Target, a bacterial DUF1858 domain-containing protein: MGEKITFDTTIEEIVKSSGEAVKYLMEKKIRCIRCGEPIWGTLGEVLEEKGFSEEEKAKILDELNSLIT

Starting minibinder, 93 residues: GPVHVFLFQLRDPSGNTYYFVILLHMRSEPLSRRDLRRARRILRRVLRRFIRRYPLSRDDDRLRRMVRRRLRREGFLPRIAQIEVFMDIEPNQ

Predicted complex (target, then binder):
């Protein structure tokens, strides 16, 4: 079973697995909070909501995977 | 051990927005639904105190110590193996 992050990986899964990933997402202003409650979408959904280009989404995915290895 | 994630978005009177992520790594058993609700209330109070006493501070270590101390006082700490805190601040305008 691969442990790589994909765009279908939920934010909850990502943050539970790596504090480095939490720090990275926060630095990119990728926030999964609405009205004080957590929003647990997939990485792809959150990146789309933030308006990242396809190139930016791919780079973010690669960098996140580098952090967990 | 099980990990509980708490996310907070809080504002101070000046309009600054604070984002906090708190991870409670449990020693063995997850917290009950009731205990999760209680822990969330406790954490929110600690975070509001942190913001009030140390405006715009990014001192993660101080925040972690405040969280740890309050969770100890409330009886949670024996069940917790590790506490991680992360914060980001979006200044008003």
């Amino acid at each position: 079973m691969g442990e790589k992050i994909t765009f279908d990986t939920t934010i909850e899964e990502i943050v539970k697995s790596s504090g480095e990933a939490v720090k990275y997402l926060m630095e990119k202003k990728i926030r999964c909070i609405r009205c004080g409650e957590p929003i647990w979408g997939t990485l792809g959904e959150v990146l789309e909501e933030k308006g990242f280009s396809e190139e930016e989404k791919a780079k973010i995915l690669d960098e996140l995977n580098s952090l967990i290895t | 051990g099980p990990v509980h994630v708490f996310l907070f978005q809080l504002r101070d009177p000046s309009g600054n927005t604070y984002y906090f992520v708190i991870l409670l790594h449990m020693r063995s058993e997850p917290l009950s639904r009731r205990d999760l609700r209680r822990a969330r209330r406790i954490l929110r109070r600690v975070l509001r105190r942190f913001i009030r006493r140390y405006p715009l501070s990014r001192d993660d270590d101080r925040l972690r110590r405040m969280v740890r101390r309050r969770l100890r006082r409330e009886g949670f700490l024996p069940r917790i193996a590790q506490i991680e805190v992360f914060m980001d601040i979006e200044p008003n305008q």

The site on the target combined a helical surface (Val15, Lys16, Gly19, Val22) with loops bearing basic Lys29 and Arg31 and nonpolar Ile33, Pro38 and Trp40. The binder met it with three strands. Strand 1 supplied Val3, Val5, Leu7 and Gln9, strand 2 supplied Tyr19 and Val21, and strand 3 supplied Phe86, Asp88 and Glu90. All structures and binding effects described here were computed rather than measured. Each mutant was compared with the template, the best design up to that point.

Mutating binder Val5 to Met and Gln9 to Leu gave a much poorer predicted binder. Val5 had rested against target Val15 and Lys16, and Gln9 against target Ile33, but the mutant could not be placed reliably. Methionine may have been too long, although the pair left the cause open.

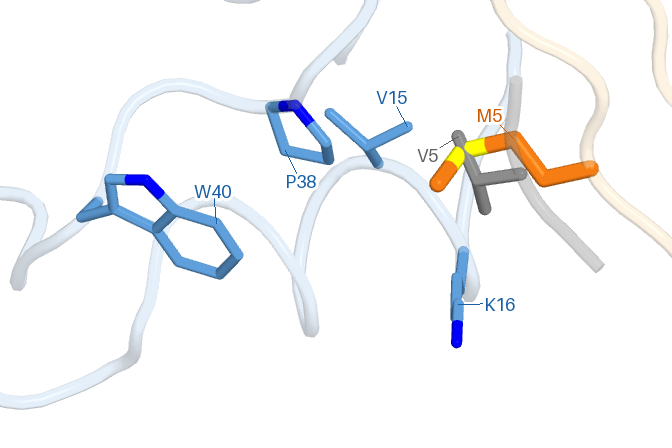
Val5 to Met, with the old side chain gray, the new one orange, and target Val15, Lys16, Pro38 and Trp40 blue. Here and below, any dashes link polar atoms that lie close in one sampled model; a bond that most other predictions lack is treated as absent in the text.

With Gln9 to His and Glu90 to Ile, predicted affinity fell. No dependable binding mode emerged. Binder Glu90 had formed a salt bridge with target Arg31, a pairing of opposite charges that isoleucine cannot provide.

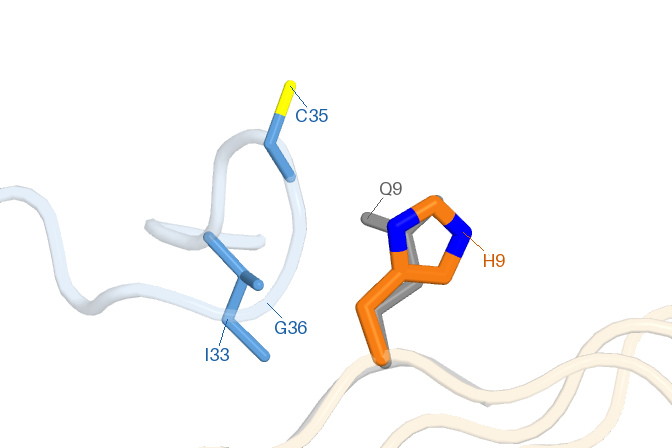
Gln9 to His, overlaid on the template's pose, near target Ile33, Cys35 and Gly36.

Phe8 to Tyr with Gln9 to His left predicted affinity about the same, and the template was kept. Either ring at position 8 only grazed target Ile33, and His9 made less contact with it than glutamine had. Since histidine was tolerated here, losing Glu90 probably explained the previous result.

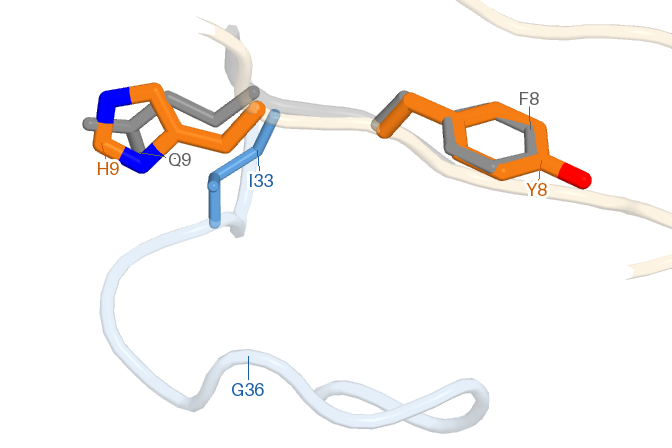
Gln9 to His and Phe8 to Tyr beside target Ile33 and Gly36.

Val3 to Gln, alone, made a poorer predicted binder. The valine had leaned on target Lys16, and the mutant's placement was uncertain. A compact nonpolar group may have suited the hydrocarbon stem of that lysine better than a flexible amide.

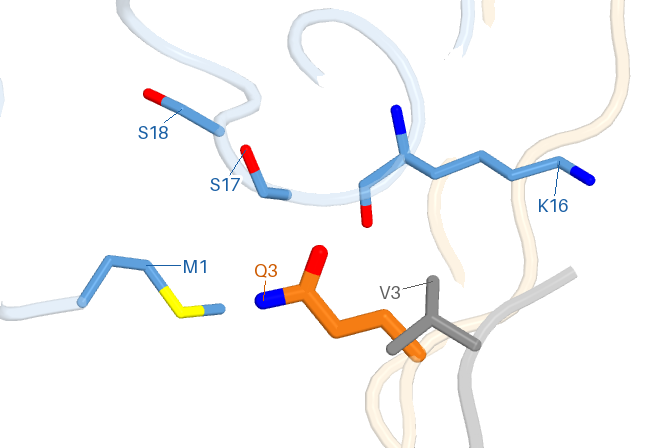
Val3 to Gln near target Lys16, Ser17 and Ser18.

Tyr19 to Val with Leu23 to Arg raised predicted affinity, and both mutations entered the template. Leu23 had scarcely reached target Val15, whereas Arg23 hydrogen-bonded to the backbone of target Val15 and Lys16 and lay against Ser18 and Gly19. Backbone carbonyls near a helix end are often free to accept such bonds. Binder Val19 kept the tyrosine's contacts with target Arg31 and Ile33 and added Met26, which binder Phe86 now also reached.

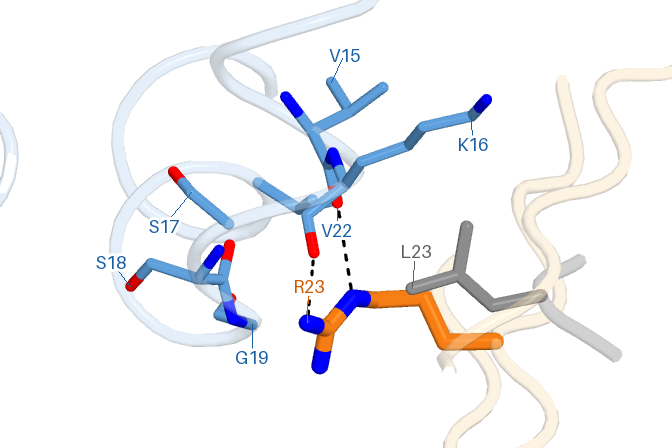
Leu23 to Arg beside target Val15, Lys16, Ser18 and Gly19.

After Leu7 to Lys, predicted affinity fell sharply. The mutant had no reliable pose, yet in this template Leu7 had only brushed target Ile39, so its contacts did not explain the size of the loss. A charge was perhaps unwelcome among the largely nonpolar target residues nearby.

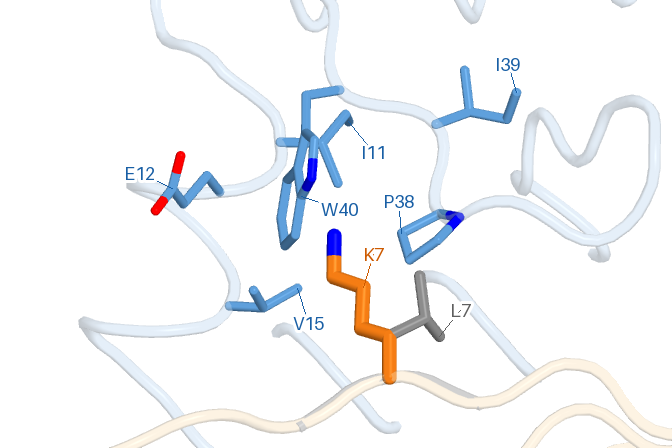
Leu7 to Lys, overlaid on the template's pose, among target Ile11, Glu12, Val15, Pro38, Ile39 and Trp40.

The mutant carrying Arg23 to Thr and Asp88 to Tyr was a far poorer predicted binder. Its position on the target was unresolved. Threonine was probably too short to reproduce the arginine's hydrogen bonds, and neutral tyrosine could not replace the salt bridges from Asp88 to target Lys29 and Arg31. Either loss might have sufficed.

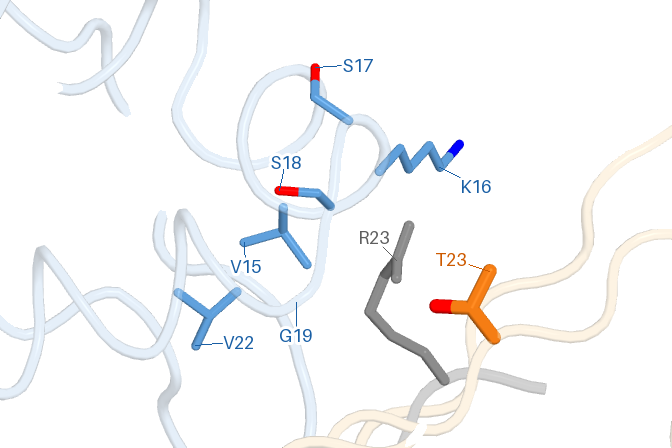
Arg23 to Thr near target Val15, Lys16, Ser18 and Gly19.

Val5 to Ala with Phe86 to Ala made little difference to predicted affinity, and neither was carried forward. Ala5 still met target Val15 and Lys16. Phe86 had covered target Gly19, Val22, Lys23 and Met26, of which Ala86 retained only Met26. Binder Leu7 and Val19 both gained contact with target Trp40, which may have compensated for the missing ring.

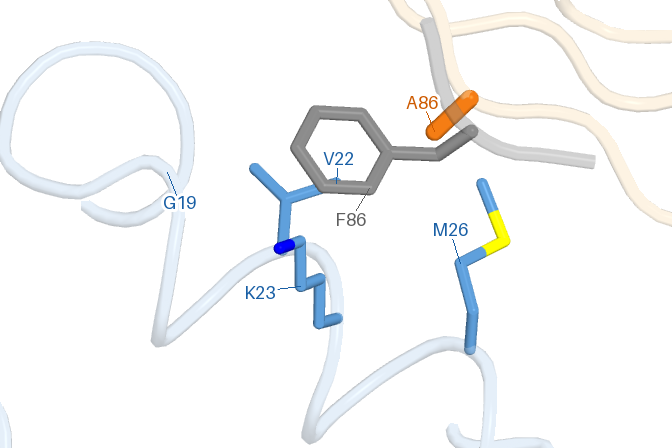
Phe86 to Ala facing target Gly19, Val22, Lys23 and Met26.

Predicted affinity dropped steeply with Glu84 to Asp and Asp88 to Met. No convincing complex was modelled. Glu84 had made only glancing contact with target Gly19, so the likelier cause was removal of the charge at position 88, which had paired with target Lys29 and Arg31.

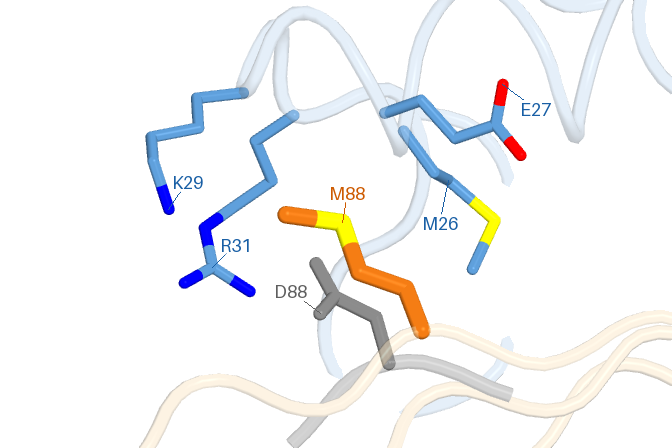
Asp88 to Met near target Met26, Glu27, Lys29 and Arg31.

Val3 to Asp with Val19 to Ile produced a much poorer predicted binder. Val3 had by now only skimmed target Lys16, while Val19 sat against target Met26, Arg31 and Ile33. The larger isoleucine may have crowded that patch, or position 3 may again have disfavored a polar residue. With no trustworthy pose, the two could not be distinguished.

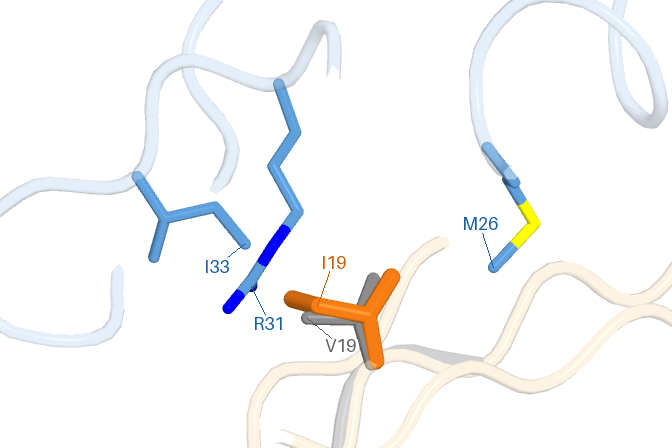
Val19 to Ile, overlaid on the template's pose, beside target Met26, Arg31 and Ile33.

Combining Val5 to Gln and Gln9 to Arg greatly lowered predicted affinity. The old side chains had touched target Val15 and Lys16, and Ile33 and Gly36, respectively; the new ones could not be located with confidence. Glutamine may have fitted poorly in the valine's space, and arginine may have been repelled by the target's basic loop.

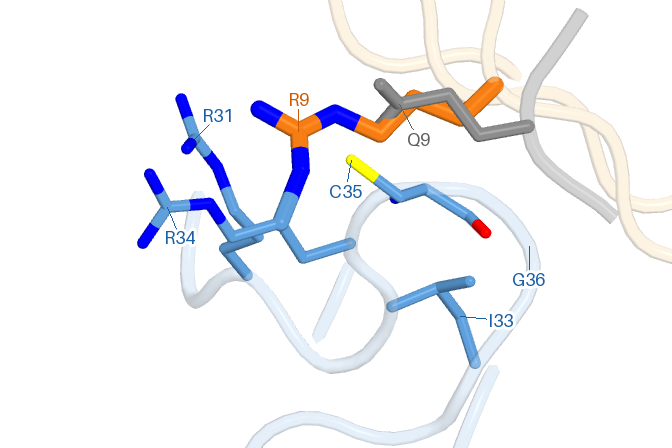
Gln9 to Arg near target Arg31, Ile33, Arg34 and Gly36.

Gln9 to Ala with Thr17 to Ile gave a better predicted binder, which became the template. Ala9 touched target Pro38 in place of Ile33 and Gly36. Thr17 had hardly met target Arg31, whereas Ile17 settled against Ile33, a good nonpolar match. Binder Leu7 also gained packing against target Trp40, and binder Asp88 against Arg31. Neither mutation could be credited alone.

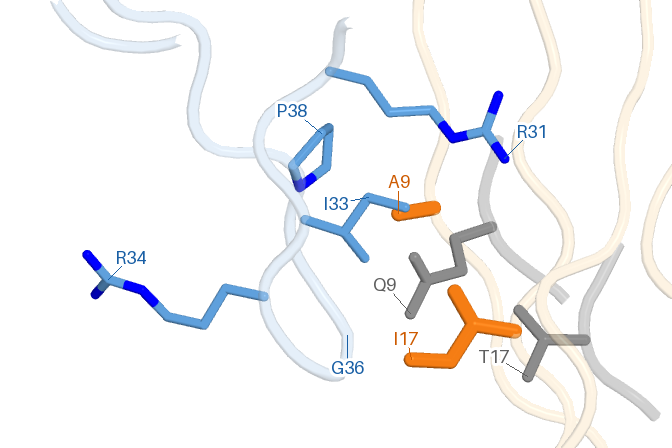
Gln9 to Ala and Thr17 to Ile with target Arg31, Ile33, Gly36 and Pro38.

With Val5 to Tyr and Phe86 to Met, predicted affinity fell a long way. The template's contacts from these positions to the target's helical surface gave way to an uncertain pose. Because alanines at both had been tolerated, tyrosine's bulk against target Val15 and Lys16 seemed a likelier cause than loss of the Phe86 ring.

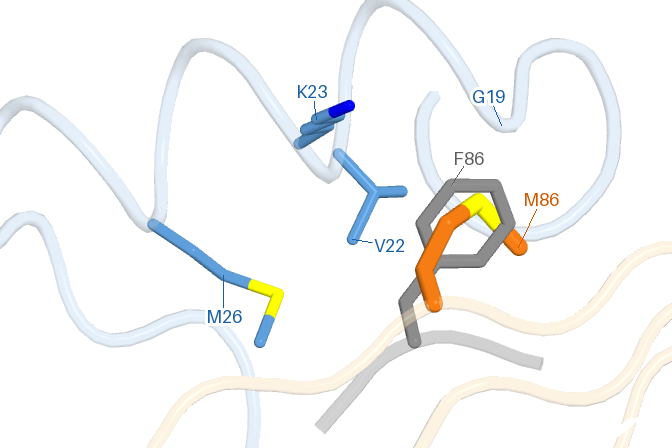
Phe86 to Met facing target Gly19, Val22, Lys23 and Met26.

Arg23 to Leu, a return to the starting residue, made a far poorer predicted binder. Leucine just grazed target Val15, without the backbone hydrogen bonds or the contacts with Ser18 and Gly19. Binder Ala9 also left target Pro38, and binder Asp88 lost its packing against Arg31. This single mutation isolated the arginine's value and suggested that it had contributed much of the earlier gain alongside Val19.

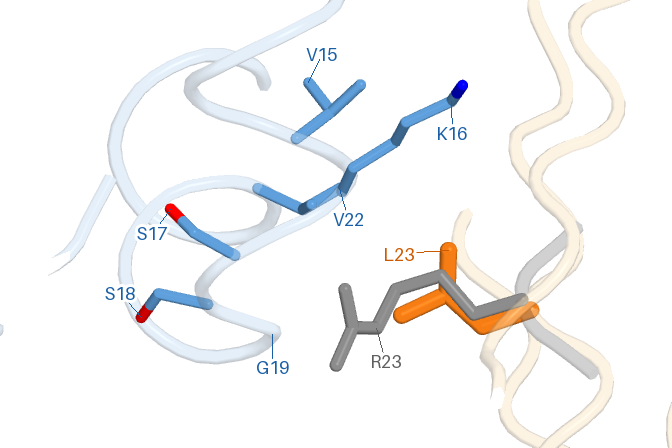
Arg23 to Leu beside target Val15, Lys16, Ser18 and Gly19.

Phe20 to Tyr with Glu90 to Asp lowered predicted affinity. Position 20 stayed at the fringe of target Met26. Asp90 formed salt bridges with target Lys29 and Arg31 but lacked the glutamate's packing against Arg31 and Ile33, and binder Asp88 lost its own packing against Arg31. Side-chain length therefore appeared to matter as well as charge, although Tyr20 could have contributed.

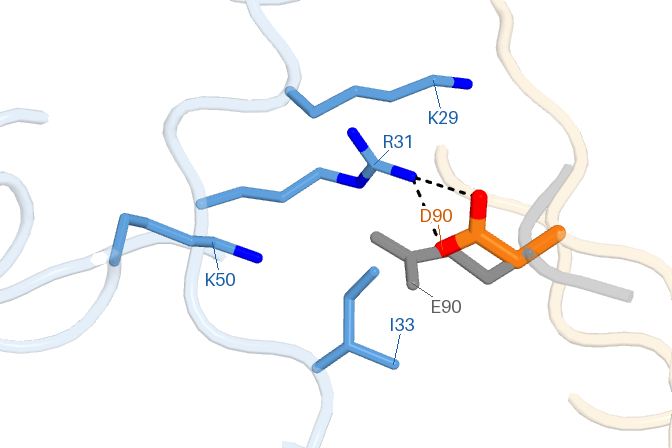
Glu90 to Asp near target Lys29, Arg31, Ile33 and Lys50.

Val5 to Pro, alone, raised predicted affinity and was kept. Proline lay against target Val15 and Lys16 just as valine had, so the contacts did not explain the gain. Its compact ring may have fitted more closely or stiffened the local backbone.

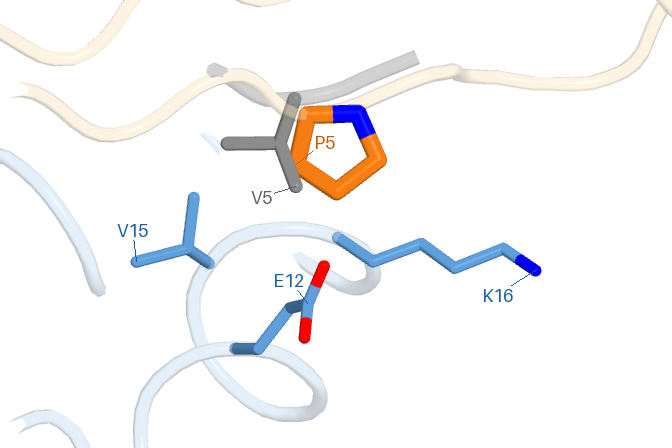
Val5 to Pro beside target Glu12, Val15 and Lys16.

That mutant was the best overall, a far better predicted binder than the starting design, with a confidently modelled interface. It carried Val5 to Pro, Gln9 to Ala, Thr17 to Ile, Tyr19 to Val and Leu23 to Arg.

Final sequence: GPVHPFLFALRDPSGNIYVFVIRLHMRSEPLSRRDLRRARRILRRVLRRFIRRYPLSRDDDRLRRMVRRRLRREGFLPRIAQIEVFMDIEPNQ

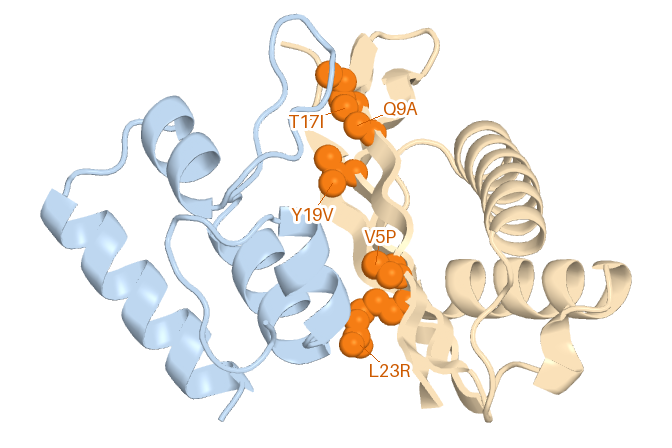
The whole final complex, with the target pale blue, the binder pale orange and side chains that differ from the start as orange spheres.

For this target, the predictions favored a nonpolar sheet face held between two polar anchors. One was binder Arg23, long enough to hydrogen-bond to the backbone of target Val15 and Lys16. The other was the binder's acidic pair, with Asp88 facing target Lys29 and Arg31, and Glu90 reaching Arg31 and Ile33.

The nonpolar face did best with a compact residue at position 5, preferably proline, against target Val15 and Lys16, and with Leu7 against target Val15 and Trp40. Binder Ile17, Val19 and Val21 covered target Ile33, Met26 and Val22, while Phe86 made broad contact but seemed more replaceable. Single mutations argued against glutamine at position 3, lysine at 7 and leucine at 23. Paired mutations argued, less certainly, against long or bulky residues at 5, neutral ones at 88 or 90, and a shorter acid at 90.